A binder for this site on the CTCK domain of Xenopus laevis CCN family member 3 has to grip a surface made largely of loops and crowded with polar side chains. Many of these are long, flexible and well hydrated, so any contact must repay the cost of holding them still and displacing their water. Here an antibody Fv is mutated against that surface, each variant being built on the best design so far, the current lead. All structures and binding outcomes described are computed, not measured.

Target sequence: CVRVRKTTKPIHFHYKNCTSVQPYKPKFCGQCSDGRCCTPHSTKTMHVEFVCPQKRIVKKPVMVISTCVCHYNCP

Starting Fv: VH: QVQLQESGPGLVKPSQTLSLTCSFSGFSLDHYLYSVGWIRQPSGKGLEWLAHIDYDGDTTYNPSLKSRLTISKDTSKNQVSLKITSVTAADTAVYFCARGDGSTGSYDSWGQGTLVTVSS VL: DIQMTQSTSSLSASVGDRVTITCRASQSINKKLNWYQQKPGKAVKLLIYWASTLQSGVPSRFSGSGSGTDYTLTISSLQQEDFATYFCQQGYSDVYTFGQGTKLEIK

Computed backbone of the complex, before any changes:
């Protein structure tokens, strides 16, 4: 199974009272052809700029899905 | 107005690294809608998708070739690069770059392609 | 990987004919299916995205349909300039894949 792109509109990430400067399209794990669950296997870090109160800019790590895998124990 | 142009070495010897550059105009890869991808076509054969890089720097590779591929971007120069290591005759093809629409998963503007031949 | 199959590799037709090209996915792709036209010496052209939405500037004689795993491209009245190779491509997965292509030739 693989990552898929939803056809939803881009969203802003939120971190405490901060909002991401750019919008993002979240990626998800798709489906397995045999009925198993497709879930995250590995992740990677993307650094995202946020605007906080008093117009302060901070850069924070956001964990994103890198690979997906099929398994039997669905959450 | 949207234009993409591939450049490459033309001829590469086996075991070397193939480096390709896509230069584009009429859009910015900083815009969240867009990506740039690479597709190749061996003579008389179909299209094979290789990789793409999104506006946010996220990269995705063809799993059968992933260990040999590296895609990168230089947004300030409106360029995307592809490297393919340890080339063989099977890598001889016309190489295309194209602008991707992240909403549709399609390539809506393509370059004309550049031929790369792997030969001793 | 999601495999895309175009069962017909070449197809002969005459100007004015109605032509249908098929594409089958190895799993459901939720209409995330795109069609492209390729002519020698020309840039590849996107015709249809999301199975049935016509790209801007594409003649209305082109149409697309399908759902799940089975998709079709239809040319309602074939013109001389429509003789080309046609590819389907799935954009459901972040790993894109193309069909093998269907070459449309003059009968």
């Amino acid at each position: 199974c693989v990552r898929v792109r939803k056809t939803t509109k881009p969203i802003h990430f939120h971190y405490k009272n901060c909002t991401s400067v750019q919008p993002y399209k979240p990626k998800f794990c798709g489906q397995c052809s045999d009925g198993r669950c497709c879930t995250p296997h590995s992740t990677k870090t993307m650094h995202v700029e946020f605007v906080c109160p008093q117009k302060r800019i901070v850069k924070k790590p956001v964990m994103v899905i890198s690979t997906c895998v099929c398994h039997y124990n669905c959450p | 107005q949207v234009q993409l142009q591939e450049s490459g070495p033309g001829l590469v010897k086996p075991s070397q690294t193939l480096s390709l550059t896509c230069s584009f105009s009429g859009f910015s890869l900083d815009h969240y809608l867009y990506s740039v991808g690479w597709i190749r076509q061996p003579s008389g054969k179909g299209l094979e998708w290789l990789a793409h890089i999104d506006y946010d720097g996220d990269t995705t590779y063809n799993p059968s070739l992933k260990s040999r591929l590296t895609i990168s971007k230089d947004t300030s120069k409106n360029q995307v690069s592809l490297k393919i290591t340890s080339v063989t005759a099977a890598d001889t093809a016309v190489y295309f770059c194209a602008r991707g629409d992240g909403s549709t998963g399609s390539y809506d503007s393509w370059g004309q392609g550049t031929l790369v031949t792997v030969s001793s | 990987d999601i495999q895309m199959t175009q069962s017909t590799s070449s197809l002969s037709a005459s100007v004015g004919d109605r032509v249908t090209i098929t594409c089958r996915a190895s799993q459901s792709i939720n209409k995330k299916l795109n069609w492209y036209q390729q002519k020698p010496g020309k840039a590849v052209k996107l015709l249809i995205y999301w199975a049935s939405t016509l790209q801007s500037g594409v003649p209305s004689r082109f149409s697309g349909s399908g759902s799940g795993t089975d998709y079709t491209l239809t040319i309602s009245s074939l013109q001389q300039e429509d003789f080309a190779t046609y590819f389907c491509q799935q954009g459901y997965s972040d790993v894109y894949t193309f069909g093998q292509g269907t070459k449309l030739e003059i009968k």

Residues are numbered sequentially along each chain. The starting Fv, the initial lead, cannot be placed on the target with confidence.

## Variant 1

Heavy-chain Tyr55Trp + Asp58Glu + light-chain Lys32Asp + Asp94Asn ranks as poorly as the start. Enlarging a ring and rearranging charges yields no reliable pose, so there are no contacts to interpret, and the lead is unchanged.

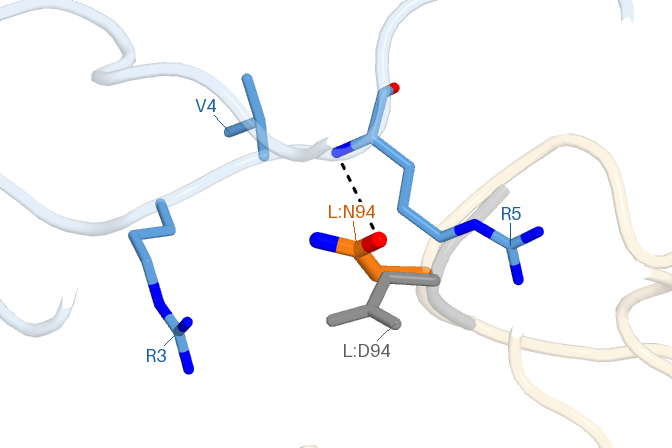
Light-chain Asp94Asn near target Arg3, Val4 and Arg5, with the old binder laid onto the new pose, the old side chain gray, the new one orange and target residues blue. The close-ups each come from a single predicted structure, whose polar contacts are dashed; the text follows the consensus of the predictions, so the two can differ.

## Variant 2

Heavy-chain Tyr32Ile + Gly102Glu + light-chain Gln27Ser + Asp94Trp leaves predicted binding equally poor. The Fv still has no well-defined position, and the starting design remains the lead.

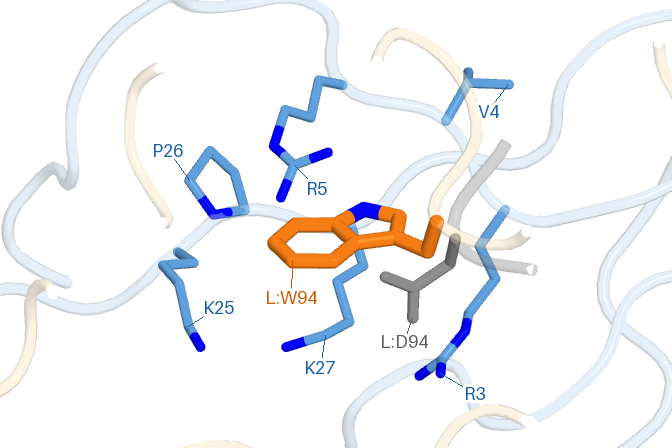
Light-chain Asp94Trp with target Arg3 to Arg5 and Lys25 to Lys27.

## Variant 3

Heavy-chain Gly102Asp + Ser103Trp is predicted to improve binding and becomes the current lead. A defined pose now appears. In CDR-H3, Asp102 forms salt bridges with target Arg5 and Lys27, and its backbone hydrogen-bonds to Arg5. Neighboring Trp103 lies against target Thr8, Lys9, Pro10 and Lys25, with a hydrogen bond from its backbone to Lys25.

The chemistry looks complementary: a carboxylate offsets clustered positive charge, while a broad indole covers proline and the hydrocarbon stems of lysines. Because the mutations arrive together, neither can take sole credit.

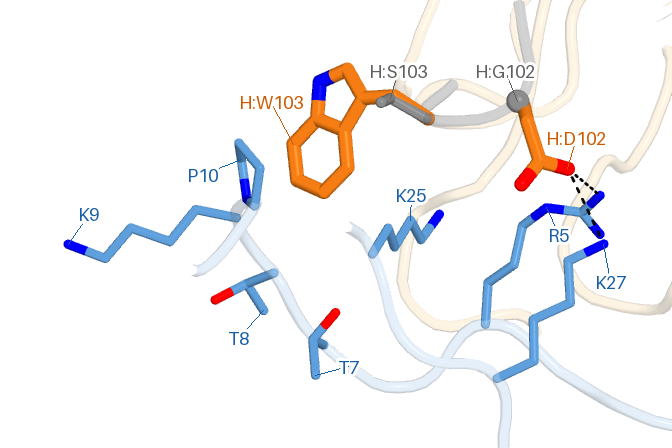
Heavy-chain Gly102Asp + Ser103Trp with target Arg5, Pro10, Lys25 and Lys27, the old binder superposed on the new pose.

## Variant 4

Heavy-chain Tyr32Thr + Trp103Val + light-chain Tyr92Val + Asp94Glu ranks worse and is discarded. In the lead, heavy-chain Tyr32 rests on target Gln22 and Pro23, light-chain Tyr92 covers target Val4 and Arg5, and light-chain Asp94 forms salt bridges with target Arg3, Arg5 and Lys27. The variant has no dependable pose. Shrinking three aromatics, heavy-chain Trp103 among them, plausibly removes too much packing surface, although the longer acid may also fit badly.

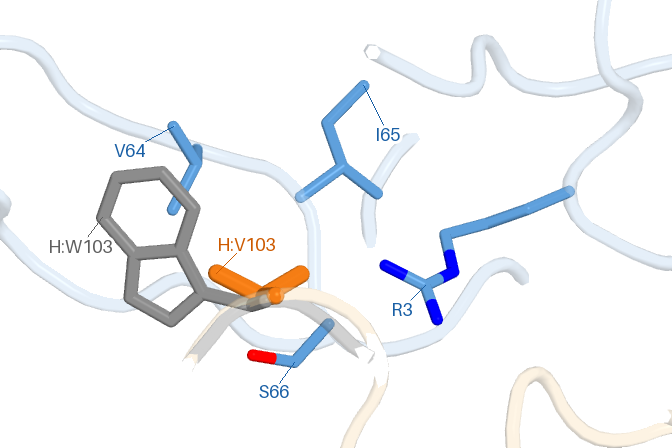
Heavy-chain Trp103Val with target Arg3 and Val64 to Ser66, the old binder superposed on the new pose.

## Variant 5

With light-chain Lys32Arg + Ser93Val, predicted binding is weaker, so the lead stands. Lys32 in CDR-L1 only grazes the target in the lead, while Ser93 in CDR-L3 hydrogen-bonds through its backbone to target Arg5. After mutation the pose is uncertain. A β-branched valine might distort that backbone, but this pair cannot separate the two effects.

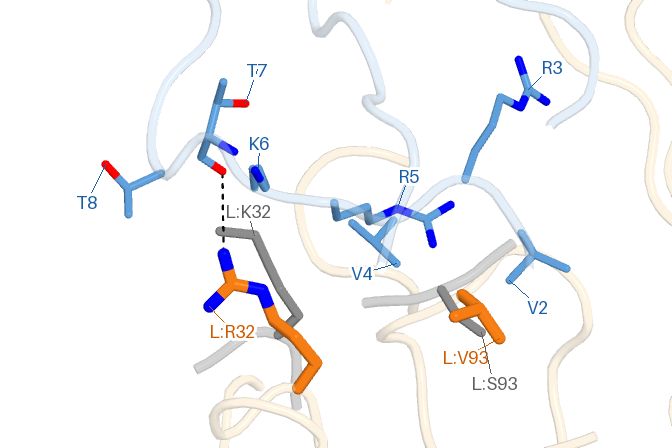
Light-chain Lys32Arg + Ser93Val beside target Val2 to Thr8.

## Variant 6

Heavy-chain Asp56Leu ranks about the same as the lead and is not kept. This CDR-H2 position trades a salt bridge with target Lys44 for a backbone hydrogen bond to that lysine and packing against target Met46. Elsewhere, light-chain Asn30 and Lys32 gain hydrogen bonds to target Thr7, while heavy-chain Asp54 loses its salt bridge with target Lys27. The gains and losses appear to cancel.

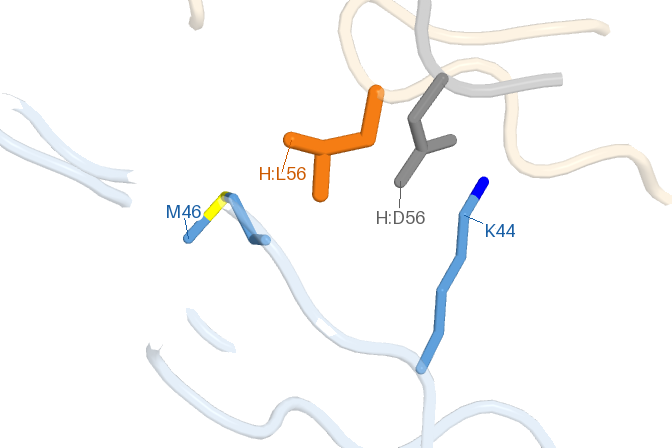
Heavy-chain Asp56Leu with target Lys44 and Met46.

## Variant 7

Heavy-chain Asp102Leu + Trp103Ser probably underperforms in silico, and the lead is retained. Leucine cannot form the salt bridges with target Arg5 and Lys27, and serine is too small to span the patch around target Pro10 and Lys25. Either loss could explain why no clear pose emerges.

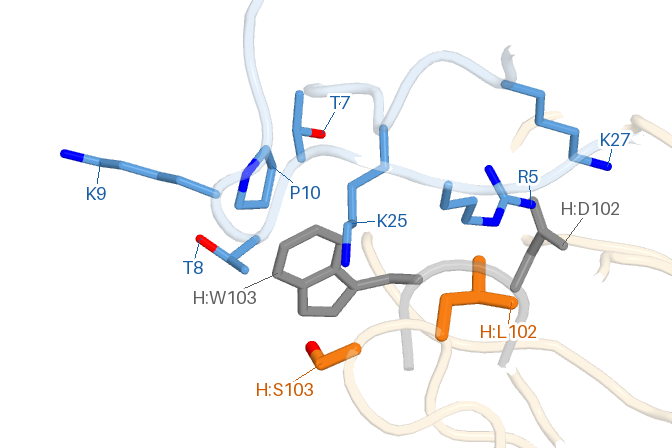
Heavy-chain Asp102Leu + Trp103Ser with target Arg5, Pro10, Lys25 and Lys27.

## Variant 8

Light-chain Trp50Tyr ranks better and is carried forward. Either ring at this CDR-L2 position sits against target Thr8, and the only other contact change is loss of the salt bridge between heavy-chain Asp54 and target Lys27. The contacts do not explain the gain.

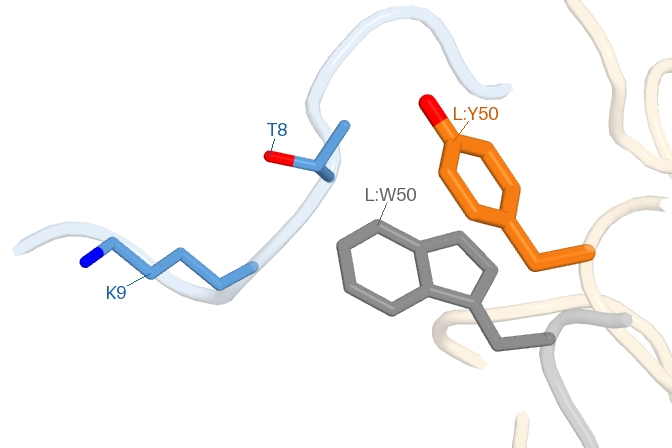
Light-chain Trp50Tyr beside target Thr8 and Lys9.

## Variant 9

Heavy-chain Asp102Gly + Trp103Ser + light-chain Asn30Asp + Tyr50Trp is predicted to impair binding slightly and is set aside. Heavy-chain Gly102 keeps the backbone hydrogen bond to target Arg5 but forfeits the salt bridges, and Ser103 only brushes the surface that tryptophan covers. Light-chain Asp30 loses asparagine's hydrogen bond to the backbone of target Lys6.

New heavy-chain contacts may cushion these losses: Tyr32 reaches target Pro10, the Leu33 backbone bonds to target Lys25, and Asp54 regains target Lys27. This variant differs from the start only by light-chain Asn30Asp, so the CDR-H3 mutations are not the only route to a defined pose.

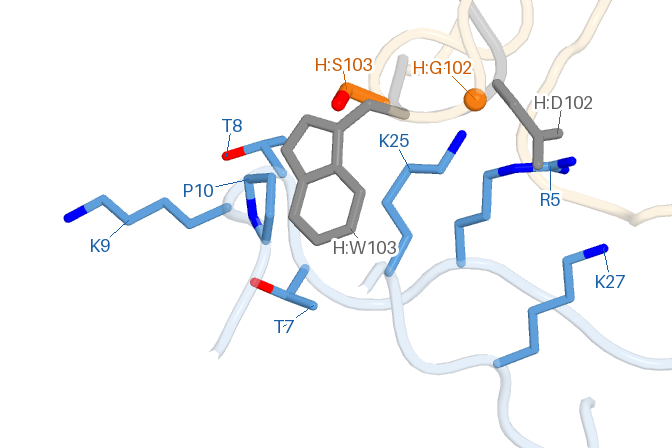
Heavy-chain Asp102Gly + Trp103Ser with target Arg5, Thr8, Lys25 and Lys27.

## Variant 10

Heavy-chain Asp56Leu + light-chain Lys32Arg + Tyr50Trp + Gly91Tyr outperforms the lead in silico by a wide margin and replaces it. Where light-chain Lys32 leans on target Arg5 and bonds to the Thr7 backbone, arginine hydrogen-bonds to the backbone of target Arg5, Lys6 and Thr7, and also to Thr8. A guanidinium group can donate in several directions, which may explain how a cation suits so basic a loop.

Light-chain Tyr91 packs against target Arg5, which glycine scarcely reaches, and bonds to it through the backbone. Heavy-chain Leu56 meets target Lys44 and Met46, and heavy-chain Tyr55 also settles on Met46.

Since Asp56Leu alone is neutral in variant 6 and Tyr50Trp undoes a gain, light-chain Arg32 and Tyr91 are plausible contributors, though neither is isolated. The result also suggests that variant 5 suffers from its valine or its different background.

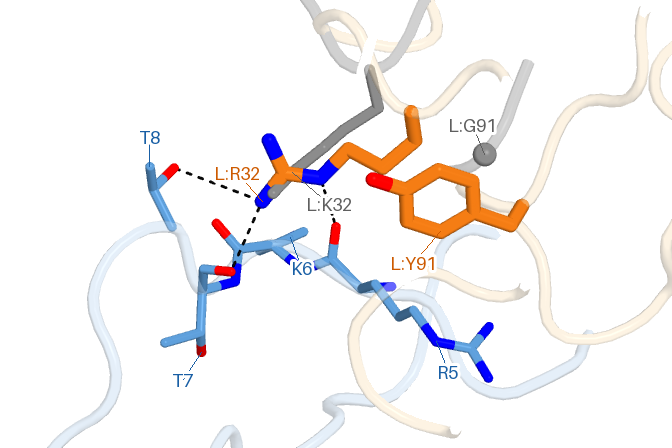
Light-chain Lys32Arg + Gly91Tyr beside target Arg5 to Thr8.

## Variant 11

Predicted binding is far weaker with heavy-chain Thr60Glu + Asp102Trp, and neither mutation is kept. Heavy-chain Thr60 lies at the fringe near target Arg3, whereas Asp102 pairs with target Arg5 and Lys27. Replacing that acid with a bulky neutral ring could account for the loss of a reliable pose, but the new glutamate cannot be cleared.

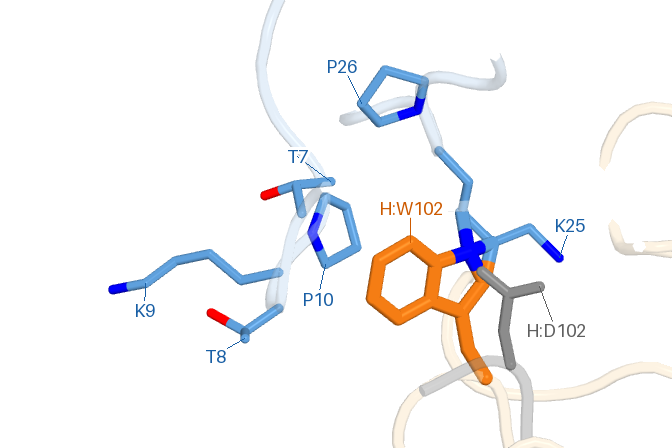
Heavy-chain Asp102Trp with target Thr7 to Pro10, Lys25 and Pro26, the old binder superposed on the new pose.

## Variant 12

Heavy-chain Tyr55Val + Asp102Glu probably ranks worse, leaving the lead in place. Glutamate preserves the salt bridges with target Arg5 and Lys27, but valine loses tyrosine's contact with target Met46 and finds no steady substitute. Lost packing is the more visible explanation, although the more flexible acid may carry its own cost.

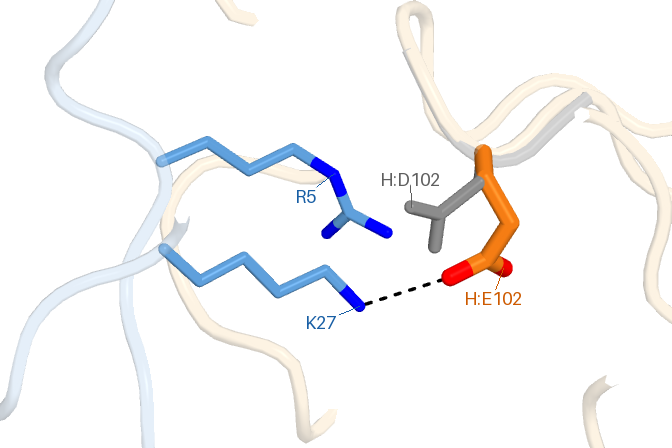
Heavy-chain Asp102Glu with target Arg5 and Lys27.

## Variant 13

Heavy-chain Trp103Ser + light-chain Arg32Asn underperforms in silico and is dropped. In the current lead, the tryptophan spreads over target Pro10, Pro23, Tyr24 and Lys25; serine merely skims Pro10. Asparagine keeps the bond to the target Thr7 backbone and adds one to Lys25, but loses arginine's bonds to Arg5, Lys6 and Thr8. CDR-H2 also loses contacts with target Lys44 and Met46. New hydrogen bonds from heavy-chain Tyr32 and light-chain Asn30 apparently fail to compensate.

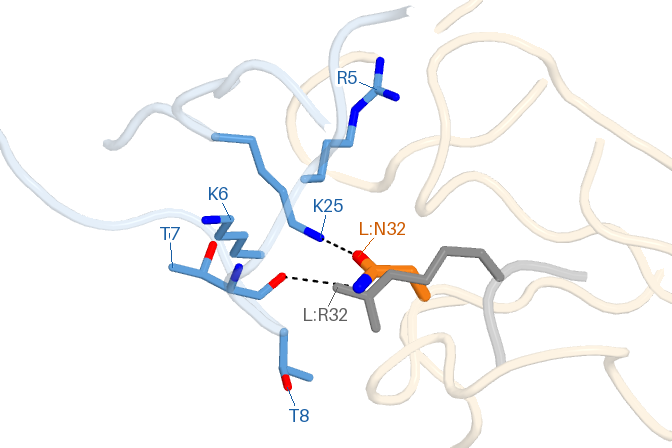
Light-chain Arg32Asn with target Arg5 to Thr8 and Lys25.

## Variant 14

Heavy-chain Tyr32Glu + light-chain Tyr92Met + Ser93Ile + Tyr96Gln ranks far worse and is rejected. In the lead, heavy-chain Tyr32 lies against target Gln22 and Tyr24 and bonds to the Pro23 backbone, while light-chain Tyr92 and Tyr96 both pack against and hydrogen-bond to target Arg5. Removing these rings may be why the Fv can no longer be placed reliably. As in variant 5, light-chain position 93, here only marginally in contact, also becomes β-branched.

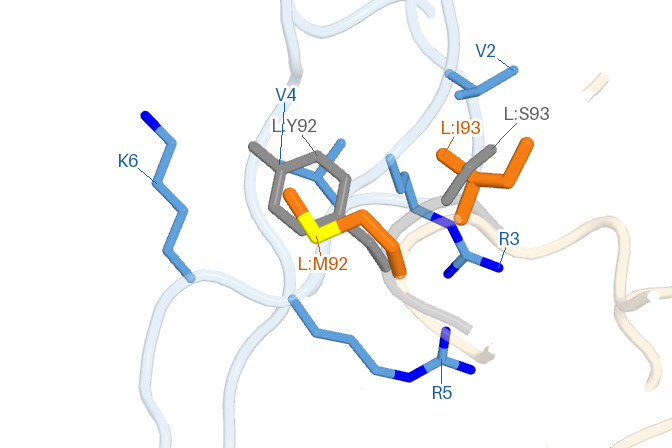
Light-chain Tyr92Met + Ser93Ile beside target Val2 to Lys6.

## Variant 15

Heavy-chain Asp58Glu + Trp103Leu is predicted to impair binding severely, so the lead holds. Heavy-chain Asp58 forms salt bridges with target Arg3 and Lys44 and a hydrogen bond with Ser66; the variant has no settled pose. Glutamate keeps the charge but may overshoot these partners, while leucine is hydrophobic but lacks the indole's flat face. Either could be responsible.

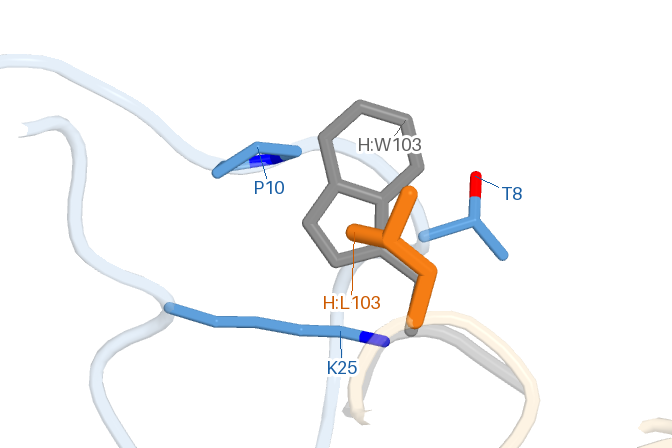
Heavy-chain Trp103Leu with target Thr8, Pro10 and Lys25, the old binder superposed on the new pose.

## Variant 16

For heavy-chain Asp58His + Thr60Glu, predicted binding is much weaker, and the lead is unchanged. The pose becomes uncertain, perhaps because a mostly neutral histidine cannot replace the carboxylate linking target Arg3 and Lys44. An acid at nearby position 60 offers no rescue and, being shared with variant 11, may itself be harmful.

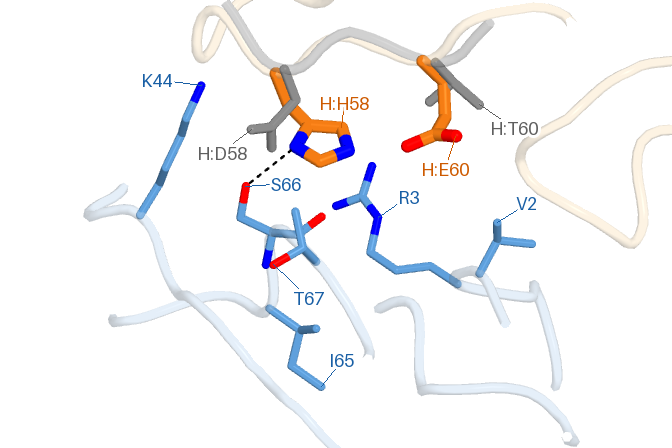
Heavy-chain Asp58His + Thr60Glu with target Arg3, Lys44 and Ser66.

## The resulting design

Variant 10 is the best overall and ranks far better than the start, with a moderately confident predicted interface. It carries heavy-chain Asp56Leu + Gly102Asp + Ser103Trp + light-chain Lys32Arg + Gly91Tyr.

Final Fv: VH: QVQLQESGPGLVKPSQTLSLTCSFSGFSLDHYLYSVGWIRQPSGKGLEWLAHIDYLGDTTYNPSLKSRLTISKDTSKNQVSLKITSVTAADTAVYFCARGDDWTGSYDSWGQGTLVTVSS VL: DIQMTQSTSSLSASVGDRVTITCRASQSINKRLNWYQQKPGKAVKLLIYWASTLQSGVPSRFSGSGSGTDYTLTISSLQQEDFATYFCQQYYSDVYTFGQGTKLEIK

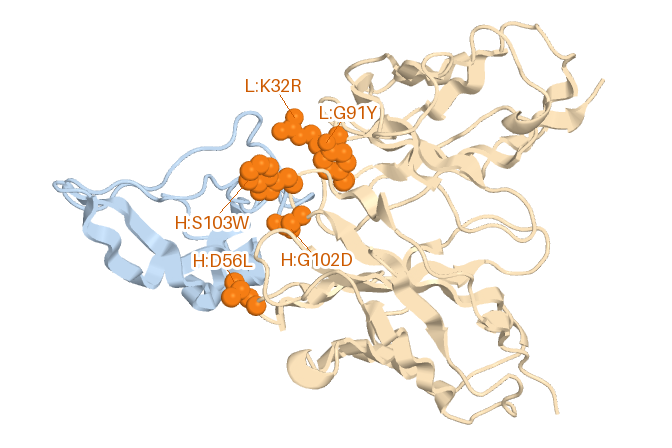
The whole final complex, with the target pale blue, the binder pale orange and side chains that differ from the start as orange spheres.

The predictions favor well-placed acids surrounded by aromatic packing. Aspartates at heavy-chain 58 and 102 and light-chain 94 together engage target Arg3, Arg5, Lys27 and Lys44. Target Arg5 is the hub, also held by light-chain tyrosines 91, 92 and 96, while light-chain Arg32 supplies a long hydrogen-bond donor for the adjoining target backbone. Heavy-chain Trp103 and Tyr32 provide broad rings for target Pro10 and Gln22 to Lys25, and heavy-chain Tyr55 and Leu56 give target Met46 nonpolar cover. Light-chain position 50 presents a ring to target Thr8, with tyrosine preferred in the one isolated comparison.

The predictions disfavor shrinking the aromatics to nonaromatic residues, replacing the interface aspartates, and introducing glutamate at heavy-chain 60 or β-branching at light-chain 93. These cautions are inferred from combined mutations, but together they suggest that negative charge alone is not enough for this basic surface: each side chain also needs the reach and shape to meet its partner.